# Side-chain requirements of an antibody Fv against a DUF4426 domain-containing protein

The target was a DUF4426 domain-containing protein from Pseudomonadales: MRHLLLFCLLLLSFTALAERKVNLAGLEVHYNVFNASYLQKNIAEAAGIMHSSQQAVVNITVLKGGTPTAVTIKGELRDLLGKKTALAFRENHYQGGVYYLAQFPIFQREILRFFIELQETGGAVQRFDFTQEIFPGV

The starting design was an antibody Fv: VH: QVQLVQSGAEVKKPGASVKVSCKASGYTSPYIFYNWMRQAPGQGLEWMGWIVVKGSVTKYADKFQGRVTFTLDTSISTAYMELSRLRSDDTAVYYCAREAEVSPSFAYWGQGTLVTVSS VL: DVVMTQSPLSLPVTLGQPASISCRSSQSPDGLLADMGAHWYLQKPGQSPQLLIYKVSNRASGVPDRFSGSGSGTDFTLKISRVEAEDVGVYYCMQVYDASRTFGQGTKLEIK

In silico complex, binder last:
């Protein structure tokens, strides 16, 4: 309970500093990418994340009418030369909400392009992409 | 509201260089791709390449490799395209465009810059 | 090199009638980039191009619902259900590749 609440507060702090979202057919999709070492080790373990300075995490949360909504989700990232890495999302739950995490290795400063596909049950497939600079941790 | 304002028309002689500016106003992001296109009179759009604001990484279309240079001055939110060793068939309207933040489409276009190359 | 082929290149149409423009690429991008599909631009006379349809079927802000897009893979279509005078101009499709962007040749829509 308390470490999940702390995890939620940490995520809210990141969203307040760098609010990134997109509206897709009535879905409000929030996206963040951060180095896994920014999480405390016990919080990373609770979320199923390998805690490492050489790992980064993509966090996706989907809202419909302000309510967290489950989706199927796929993703990939590409460097600027087109080298691809698949994103394996896992579904996580927190206090009746749902969110999605995928981690990927990061060994040097990179500018990466992320492609996300998601679909709520009974809905159309929605797609978006974004670009972000990511660093390995210290 | 994003707006892209380009520098004014230019007349150049063969062998000269031209530098076109593209100033962004409104919302900006360090993750933006600026694309450059040209359009010769009566012809279609031709992609010349892109520059990413963060890190100033560039890609040039093969046709223009070695003659074109893209640069950025982030302090004034301005992208530049410089084309050297101009020929008469470089006469065109040159456009800058930004990709959308969450879509690979060109959501915002400058008004275009006519470059005329004549002897 | 990727080639985008539009058909027709010239499209005279009667006001109020439907219009259809096709766009075919010589090869598809791979992965989820392919699923982003094609984007469509309208260049009205004397103006710069403007985004019309993105990611196959999404209308850009302010675009009327008489414009629709469809397709997948290498084949994409733009339709206008009822052509109006303001629709005159040149229509371009575009597809995004890892390092490059490729435009079709353009389709000039005119009122006959």
């Amino acid at each position: 309970m308390r470490h999940l609440l702390l995890f939620c507060l940490l995520l809210l702090s990141f969203t307040a500093l760098a609010e990134r979202k997109v509206n897709l057919a009535g879905l409000e999709v929030h996206y963040n990418v951060f180095n896994a070492s920014y999480l405390q080790k016990n919080i990373a373990e609770a979320a199923g994340i390998m805690h490492s300075s050489q790992q980064a995490v993509v966090n996706i949360t989907v809202l419909k009418g302000g309510t967290p909504t489950a989706v199927t989700i796929k993703g990939e990232l590409r460097d600027l030369l087109g080298k691809k890495t698949a994103l394996a999302f896992r579904e996580n739950h927190y206090q009746g909400g749902v969110y999605y995490l995928a981690q990927f290795p990061i060994f040097q400063r990179e500018i990466l392009r992320f492609f996300i596909e998601l679909q709520e049950t009974g809905g159309a497939v929605q797609r978006f992409d974004f670009t972000q600079e990511i660093f390995p941790g210290v | 509201q994003v707006q892209l304002v380009q520098s004014g028309a230019e007349v150049k002689k063969p062998g000269a260089s031209v530098k076109v500016s593209c100033k962004a106003s409104g919302y900006t992001s360090p993750y933006i791709f600026y694309n450059w296109m040209r359009q010769a009179p009566g012809q279609g759009l031709e992609w010349m390449g892109w520059i990413v604001v963060k890190g100033s990484v560039t890609k040039y279309a093969d046709k223009f490799q070695g003659r074109v240079t893209f640069t950025l001055d982030t302090s004034i939110s301005t992208a530049y395209m410089e084309l050297s060793r101009l020929r008469s068939d470089d006469t065109a309207v040159y456009y800058c465009a930004r990709e959308a933040e969450v879509s690979p489409s060109f959501a915002y276009w400058g008004q275009g810059t006519l470059v005329t190359v004549s002897s | 090199d990727v080639v985008m082929t539009q058909s027709p290149l010239s499209l005279p149409v009667t006001l109020g009638q439907p219009a259809s423009i096709s766009c075919r690429s010589s090869q598809s991008p791979d992965g989820l980039l392919a699923d982003m599909g094609a984007h469509w631009y309208l260049q009205k006379p004397g103006q710069s191009p403007q985004l019309l349809i993105y990611k196959v079927s999404n209308r850009a802000s302010g675009v009327p619902d008489r414009f629709s897009g469809s397709g997948s893979g290498t084949d994409f279509t733009l339709k206008i259900s009822r052509v109006e005078a303001e629709d005159v101009g040149v229509y371009y499709c575009m597809q995004v590749y890892d390092a490059s962007r490729t435009f079709g040749q353009g389709t000039k829509l005119e009122i006959k």

Residues were numbered sequentially along each chain, without an antibody scheme. All structures, and all judgments of whether binding rose, fell or held, were computed rather than measured.

The site lay mostly on the target's β-strands, where hydrophobic residues such as V22, I111, F115 and F128 sat among charged ones, with R20 and L80 contributed by loops. The heavy-chain CDRs covered target L80 and the strand from F128 to E133, while light-chain CDR-L1 lay across target E76, R78, F115 and R127. Each variant was built on and compared with the baseline, the best design up to that point.

## The light-chain loops

The variant combining light-chain G31D and K55E was a predicted regression from the baseline. Light-chain G31, in CDR-L1, had only grazed target E76, R78 and K84, while K55, in CDR-L2, had hydrogen-bonded to the backbone of target R127. Glutamate cannot donate that bond, and replacing glycine restricts a loop, but the variant could not be placed reliably and either substitution might have been responsible.

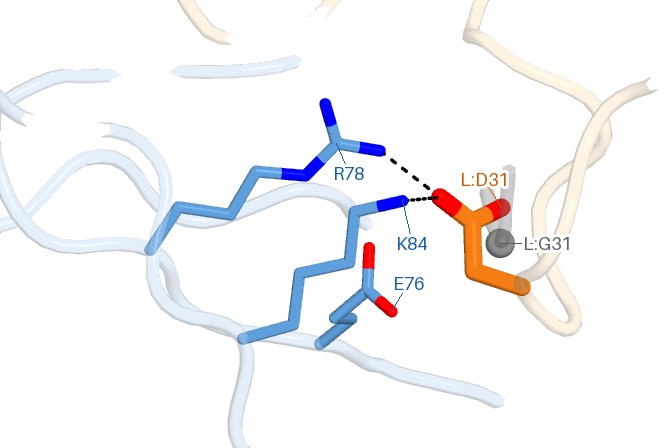
Light-chain G31D near target E76, R78 and K84, with the old side chain gray, the new one orange and target residues blue. Here and below, any dashes link polar atoms that lie close in one sampled model; the text follows the consensus of the predictions, so the two can differ.

Light-chain L32I with L33F was predicted to weaken binding. In CDR-L1, L32 had rested on target K74, G75, E76 and F115, with a backbone hydrogen bond to E76, and its neighbor L33 on target R78 and F115. Both replacements were hydrophobic, suggesting that shape mattered, although no dependable model of the complex emerged.

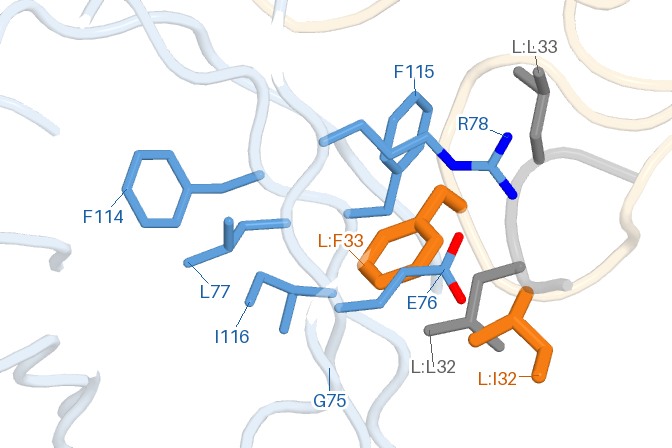
Light-chain L32I and L33F, superposed on the baseline pose, with target E76, R78 and F115.

Swapped into the baseline, light-chain L32I and D98G impaired modelled binding. Light-chain D98, in CDR-L3, had lain against target R78 and G82 and formed a salt bridge with the arginine, which glycine cannot do. The binding geometry was uncertain, and this pair alone could not separate the missing charge from the reshaping of light-chain position 32.

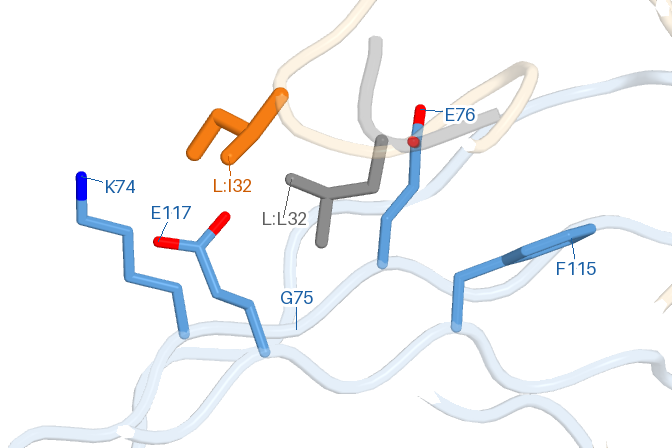
Light-chain L32I with target K74, G75, E76, F115 and E117.

## Charged pairs across the site

Heavy-chain K54H, in CDR-H2, was a computed step down from the baseline. The lysine had packed against target E133 and formed a salt bridge with it. Histidine is shorter and mostly neutral, so it probably could not sustain that pairing, though its own contacts remained unresolved.

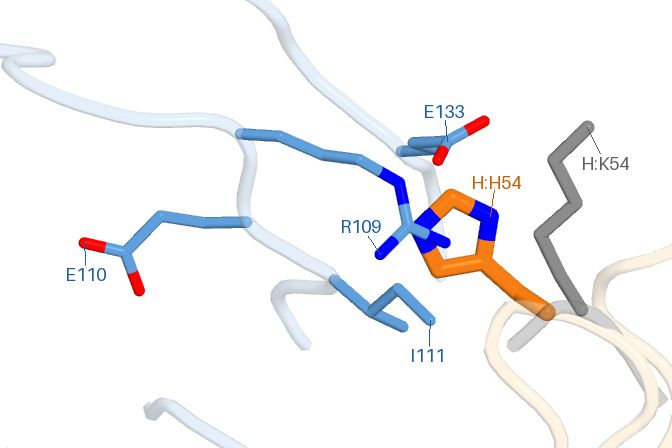
Heavy-chain K54H, superposed on the baseline pose, with target R109, I111 and E133.

Light-chain D98G alone was predicted to reduce binding. No trustworthy placement was obtained, but this substitution evidently carried a cost without light-chain L32I. Loss of the salt bridge to target R78 was a plausible cause, as was added flexibility in CDR-L3.

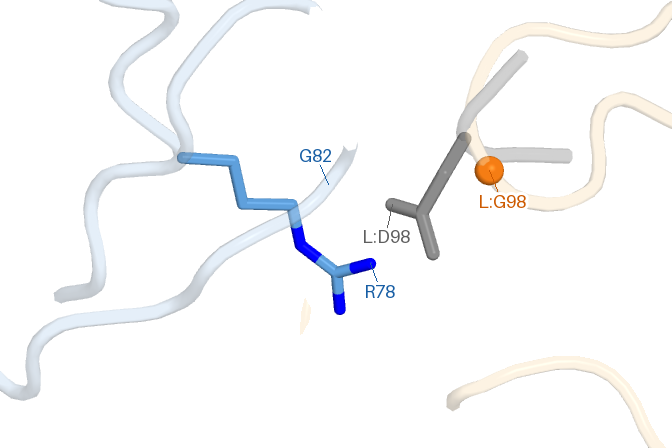
Light-chain D98G, superposed on the baseline pose, with target R78 and G82.

Introducing heavy-chain E99W into CDR-H3 impaired predicted binding. The glutamate had formed a salt bridge with target R113. Tryptophan removed the complementary charge and added considerable bulk, and the model was too uncertain to distinguish these effects. The starting design remained the baseline.

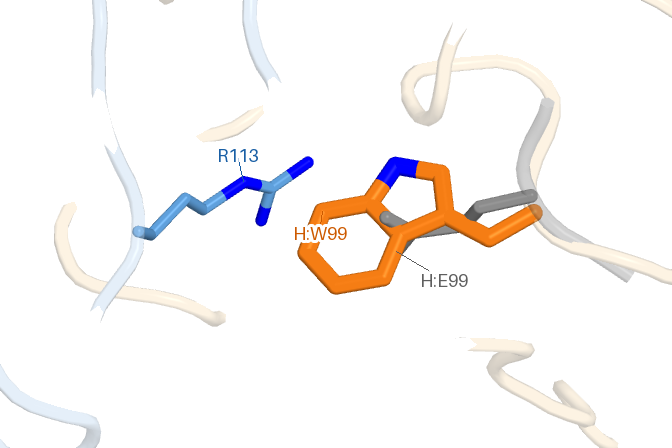
Heavy-chain E99W, superposed on the baseline pose, with target R113.

## Packing by CDR-H3, CDR-L1 and CDR-H2

Heavy-chain V102H was a large predicted improvement and became the baseline. The CDR-H3 valine had sat against target V22, Y31 and F128, with a backbone-to-backbone hydrogen bond to D129. Histidine kept all of this and added a hydrogen bond to target Y31. Its flat, polar ring appeared to suit a hydrophobic patch that also offered a hydrogen-bonding partner. Elsewhere, heavy-chain Y31 gained a hydrogen bond to the backbone of target E133, and light-chain M36 reached target D129.

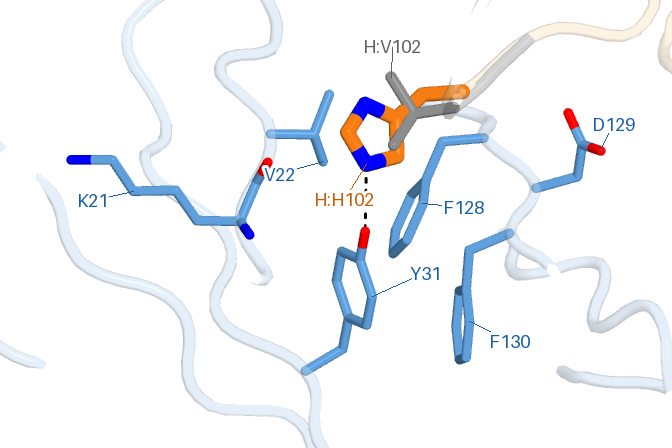
Heavy-chain V102H with target V22, Y31, F128 and D129.

Heavy-chain H102I was predicted to weaken binding greatly. The Fv adopted a different pose, in which the contacts with target V22, Y31, F128 and D129 were gone and isoleucine merely brushed target F135. Hydrophobicity was apparently insufficient here: isoleucine lacks the polar ring of histidine and may have fitted less readily than the smaller valine.

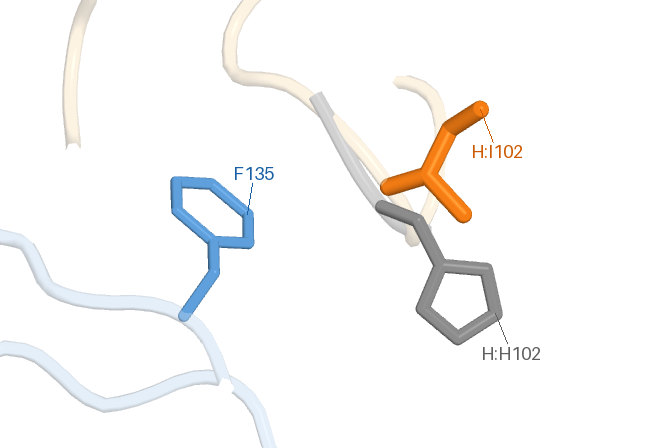
Heavy-chain H102I near target F135, with the baseline binder superposed on the variant pose.

Placed in the baseline, light-chain L32R severely impaired computed binding, and no reliable arrangement of the complex was found. The leucine had covered target K74, G75, E76 and F115. Although target E76 offered an opposite charge, arginine probably suited the packing against F115 poorly and risked repulsion from K74.

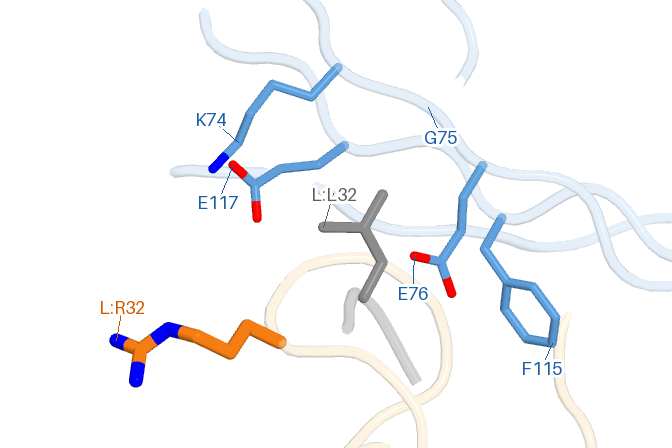
Light-chain L32R, superposed on the baseline pose, with target K74, E76 and F115.

Heavy-chain V52L was a predicted improvement and was carried forward alongside heavy-chain H102. In the preceding baseline, this CDR-H2 valine had made only marginal contact with target L80. Leucine, one carbon longer, packed against both L80 and I111 of the target, suggesting that extra reach let it span the two hydrophobic side chains.

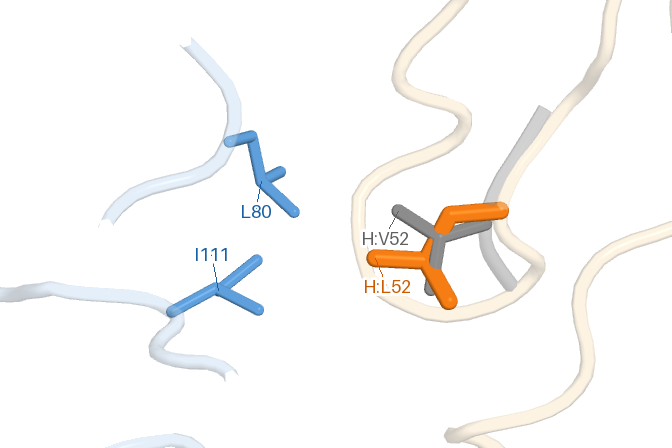
Heavy-chain V52L with target L80 and I111.

## Surfaces around target R78, E117 and E133

Light-chain L33H with D98Y was predicted to weaken binding substantially. Histidine retained the leucine's contacts with target R78 and F115 and added a hydrogen bond to R78. Tyrosine still lay against target R78 and G82, but the aspartate's salt bridge was lost. That loss was consistent with the result for light-chain D98G, although a more polar residue against target F115 might also have contributed.

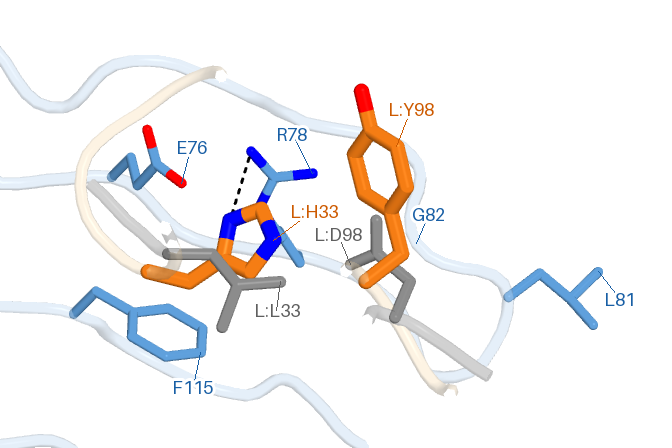
Light-chain L33H and D98Y with target R78, G82 and F115.

Swapped into the baseline, heavy-chain K54L lowered expected binding. Leucine preserved the packing against target I111 and E133 but could not form the salt bridge, and light-chain D98 lost contact with target G82. Together with heavy-chain K54H, this suggested that the lysine's charge supplied something its aliphatic stem did not.

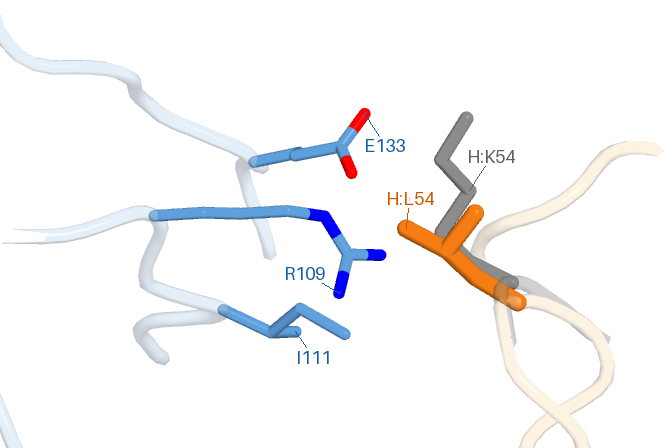
Heavy-chain K54L with target R109, I111 and E133.

Light-chain D35Y, in CDR-L1, was a predicted regression. The aspartate had packed against target R127 while lying near the like charge of target E117. Tyrosine removed that apposition and kept the packing, but light-chain M36 lost contact with target D129. The bulky ring may have disturbed the loop; the contacts gave no clear explanation.

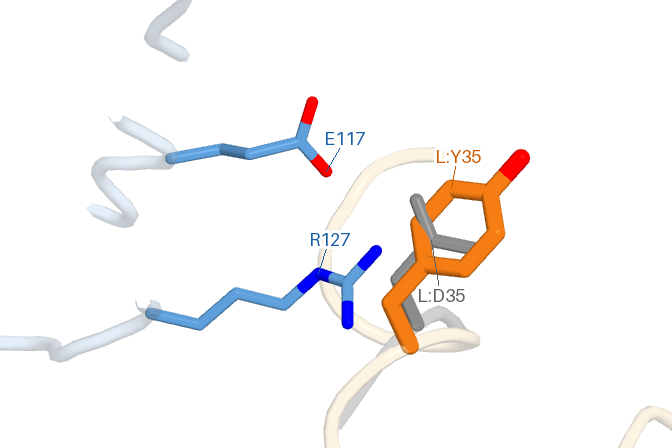
Light-chain D35Y with target E117 and R127.

Light-chain D30N with L32R was predicted to weaken binding. The CDR-L1 aspartate had made salt bridges to target R78 and K84 and a backbone hydrogen bond to R78, whereas asparagine scarcely reached either residue. Arginine gave up the leucine's packing and its backbone bond to target E76, and sat near the positive charge of target K74. This fitted the earlier light-chain L32R result, but left the separate effect of D30N unknown.

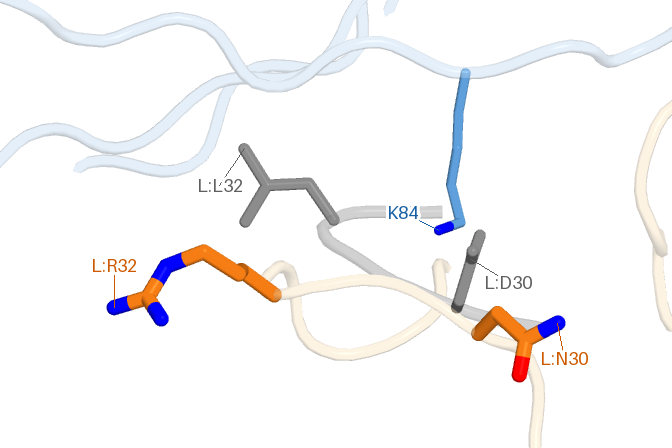
Light-chain L32R and D30N near target K84, with the baseline binder superposed on the variant pose.

Introducing light-chain D35Q left modelled binding about the same, and the aspartate was retained. Glutamine kept the contact with target R127 without the like charge near E117, and light-chain L32 gained contact with target E117. Since neither neutral replacement helped, the apparent repulsion was probably a minor liability.

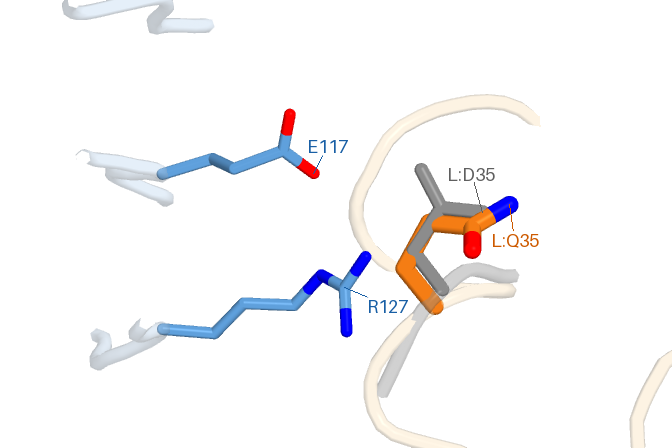
Light-chain D35Q with target E117 and R127.

## The strands bearing target F115 and T131

Heavy-chain K54L with light-chain L32I gave no appreciable predicted change from the baseline and was not adopted. The salt bridge to target E133 was again lost, while isoleucine kept the contacts of light-chain L32 and extended them to target I116, E117 and R127. Light-chain L33 and D35 gained backbone hydrogen bonds to target E76 and R127, respectively, while losses included the salt bridge from light-chain D30 to target R78. Because heavy-chain K54L alone had been unfavorable, the isoleucine appeared to compensate here. It was never tested singly, however, and both earlier pairs containing it had ranked below their baseline.

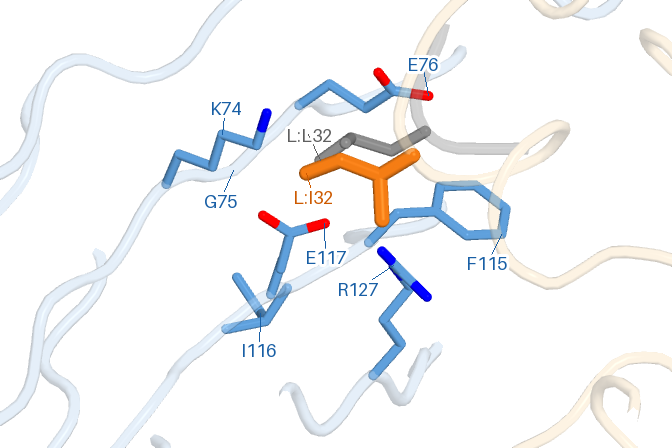
Light-chain L32I with target E76, F115, I116, E117 and R127.

Heavy-chain F33W with P104T was predicted to strengthen binding, and both were kept. In CDR-H1, tryptophan maintained the phenylalanine's contact with target L80, added packing against R113 and hydrogen-bonded to T131, as its larger, nitrogen-bearing ring allows. In CDR-H3, proline had only skimmed target R113 and D129; threonine packed against target F115 and made a backbone hydrogen bond to D129, plausibly through the amide hydrogen that proline lacks.

Among other adjustments, heavy-chain H102 gained a hydrogen bond to the backbone of target K21, and light-chain D30 lost its salt bridge to target R78. Neither substitution was examined alone, so the gain belonged to the pair.

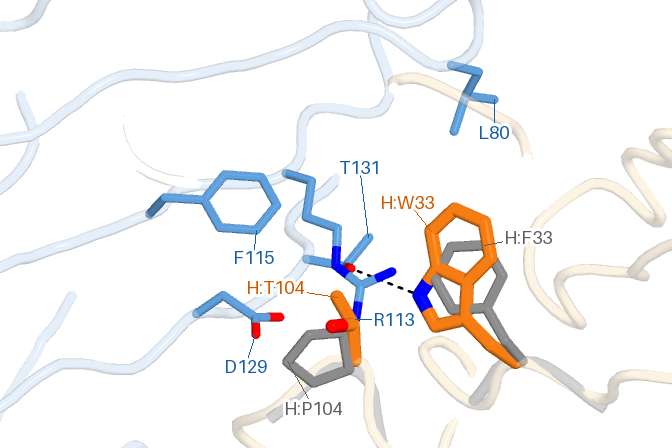
Heavy-chain F33W and P104T with target L80, R113, F115, D129 and T131.

## The interface as a whole

The best design carried heavy-chain F33W, V52L, V102H and P104T with an unchanged light chain, and was predicted to bind far better than the start, through a confidently modelled interface.

Its sequence was: VH: QVQLVQSGAEVKKPGASVKVSCKASGYTSPYIWYNWMRQAPGQGLEWMGWILVKGSVTKYADKFQGRVTFTLDTSISTAYMELSRLRSDDTAVYYCAREAEHSTSFAYWGQGTLVTVSS VL: DVVMTQSPLSLPVTLGQPASISCRSSQSPDGLLADMGAHWYLQKPGQSPQLLIYKVSNRASGVPDRFSGSGSGTDFTLKISRVEAEDVGVYYCMQVYDASRTFGQGTKLEIK

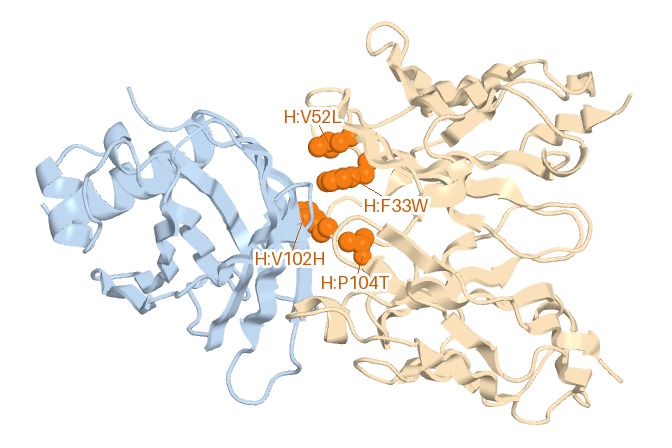
The final complex, with the target pale blue, the binder pale orange and side chains differing from the start as orange spheres.

The predictions favored heavy-chain residues that combined packing with hydrogen bonding: histidine at 102 against target V22, Y31 and F128, and, as a pair, tryptophan at 33 and threonine at 104 along target D129 and T131. At heavy-chain 52 they preferred a hydrophobic side chain long enough to reach target I111. They also favored complementary charges, with heavy-chain K54 facing target E133, heavy-chain E99 facing target R113 and light-chain D98 facing target R78. Light-chain 32 and 33 were best kept aliphatic over target F115, while light-chain 35 accepted aspartate or glutamine.

The predictions argued against removing those three salt bridges, and against arginine at light-chain 32, tyrosine at light-chain 35 or isoleucine at heavy-chain 102.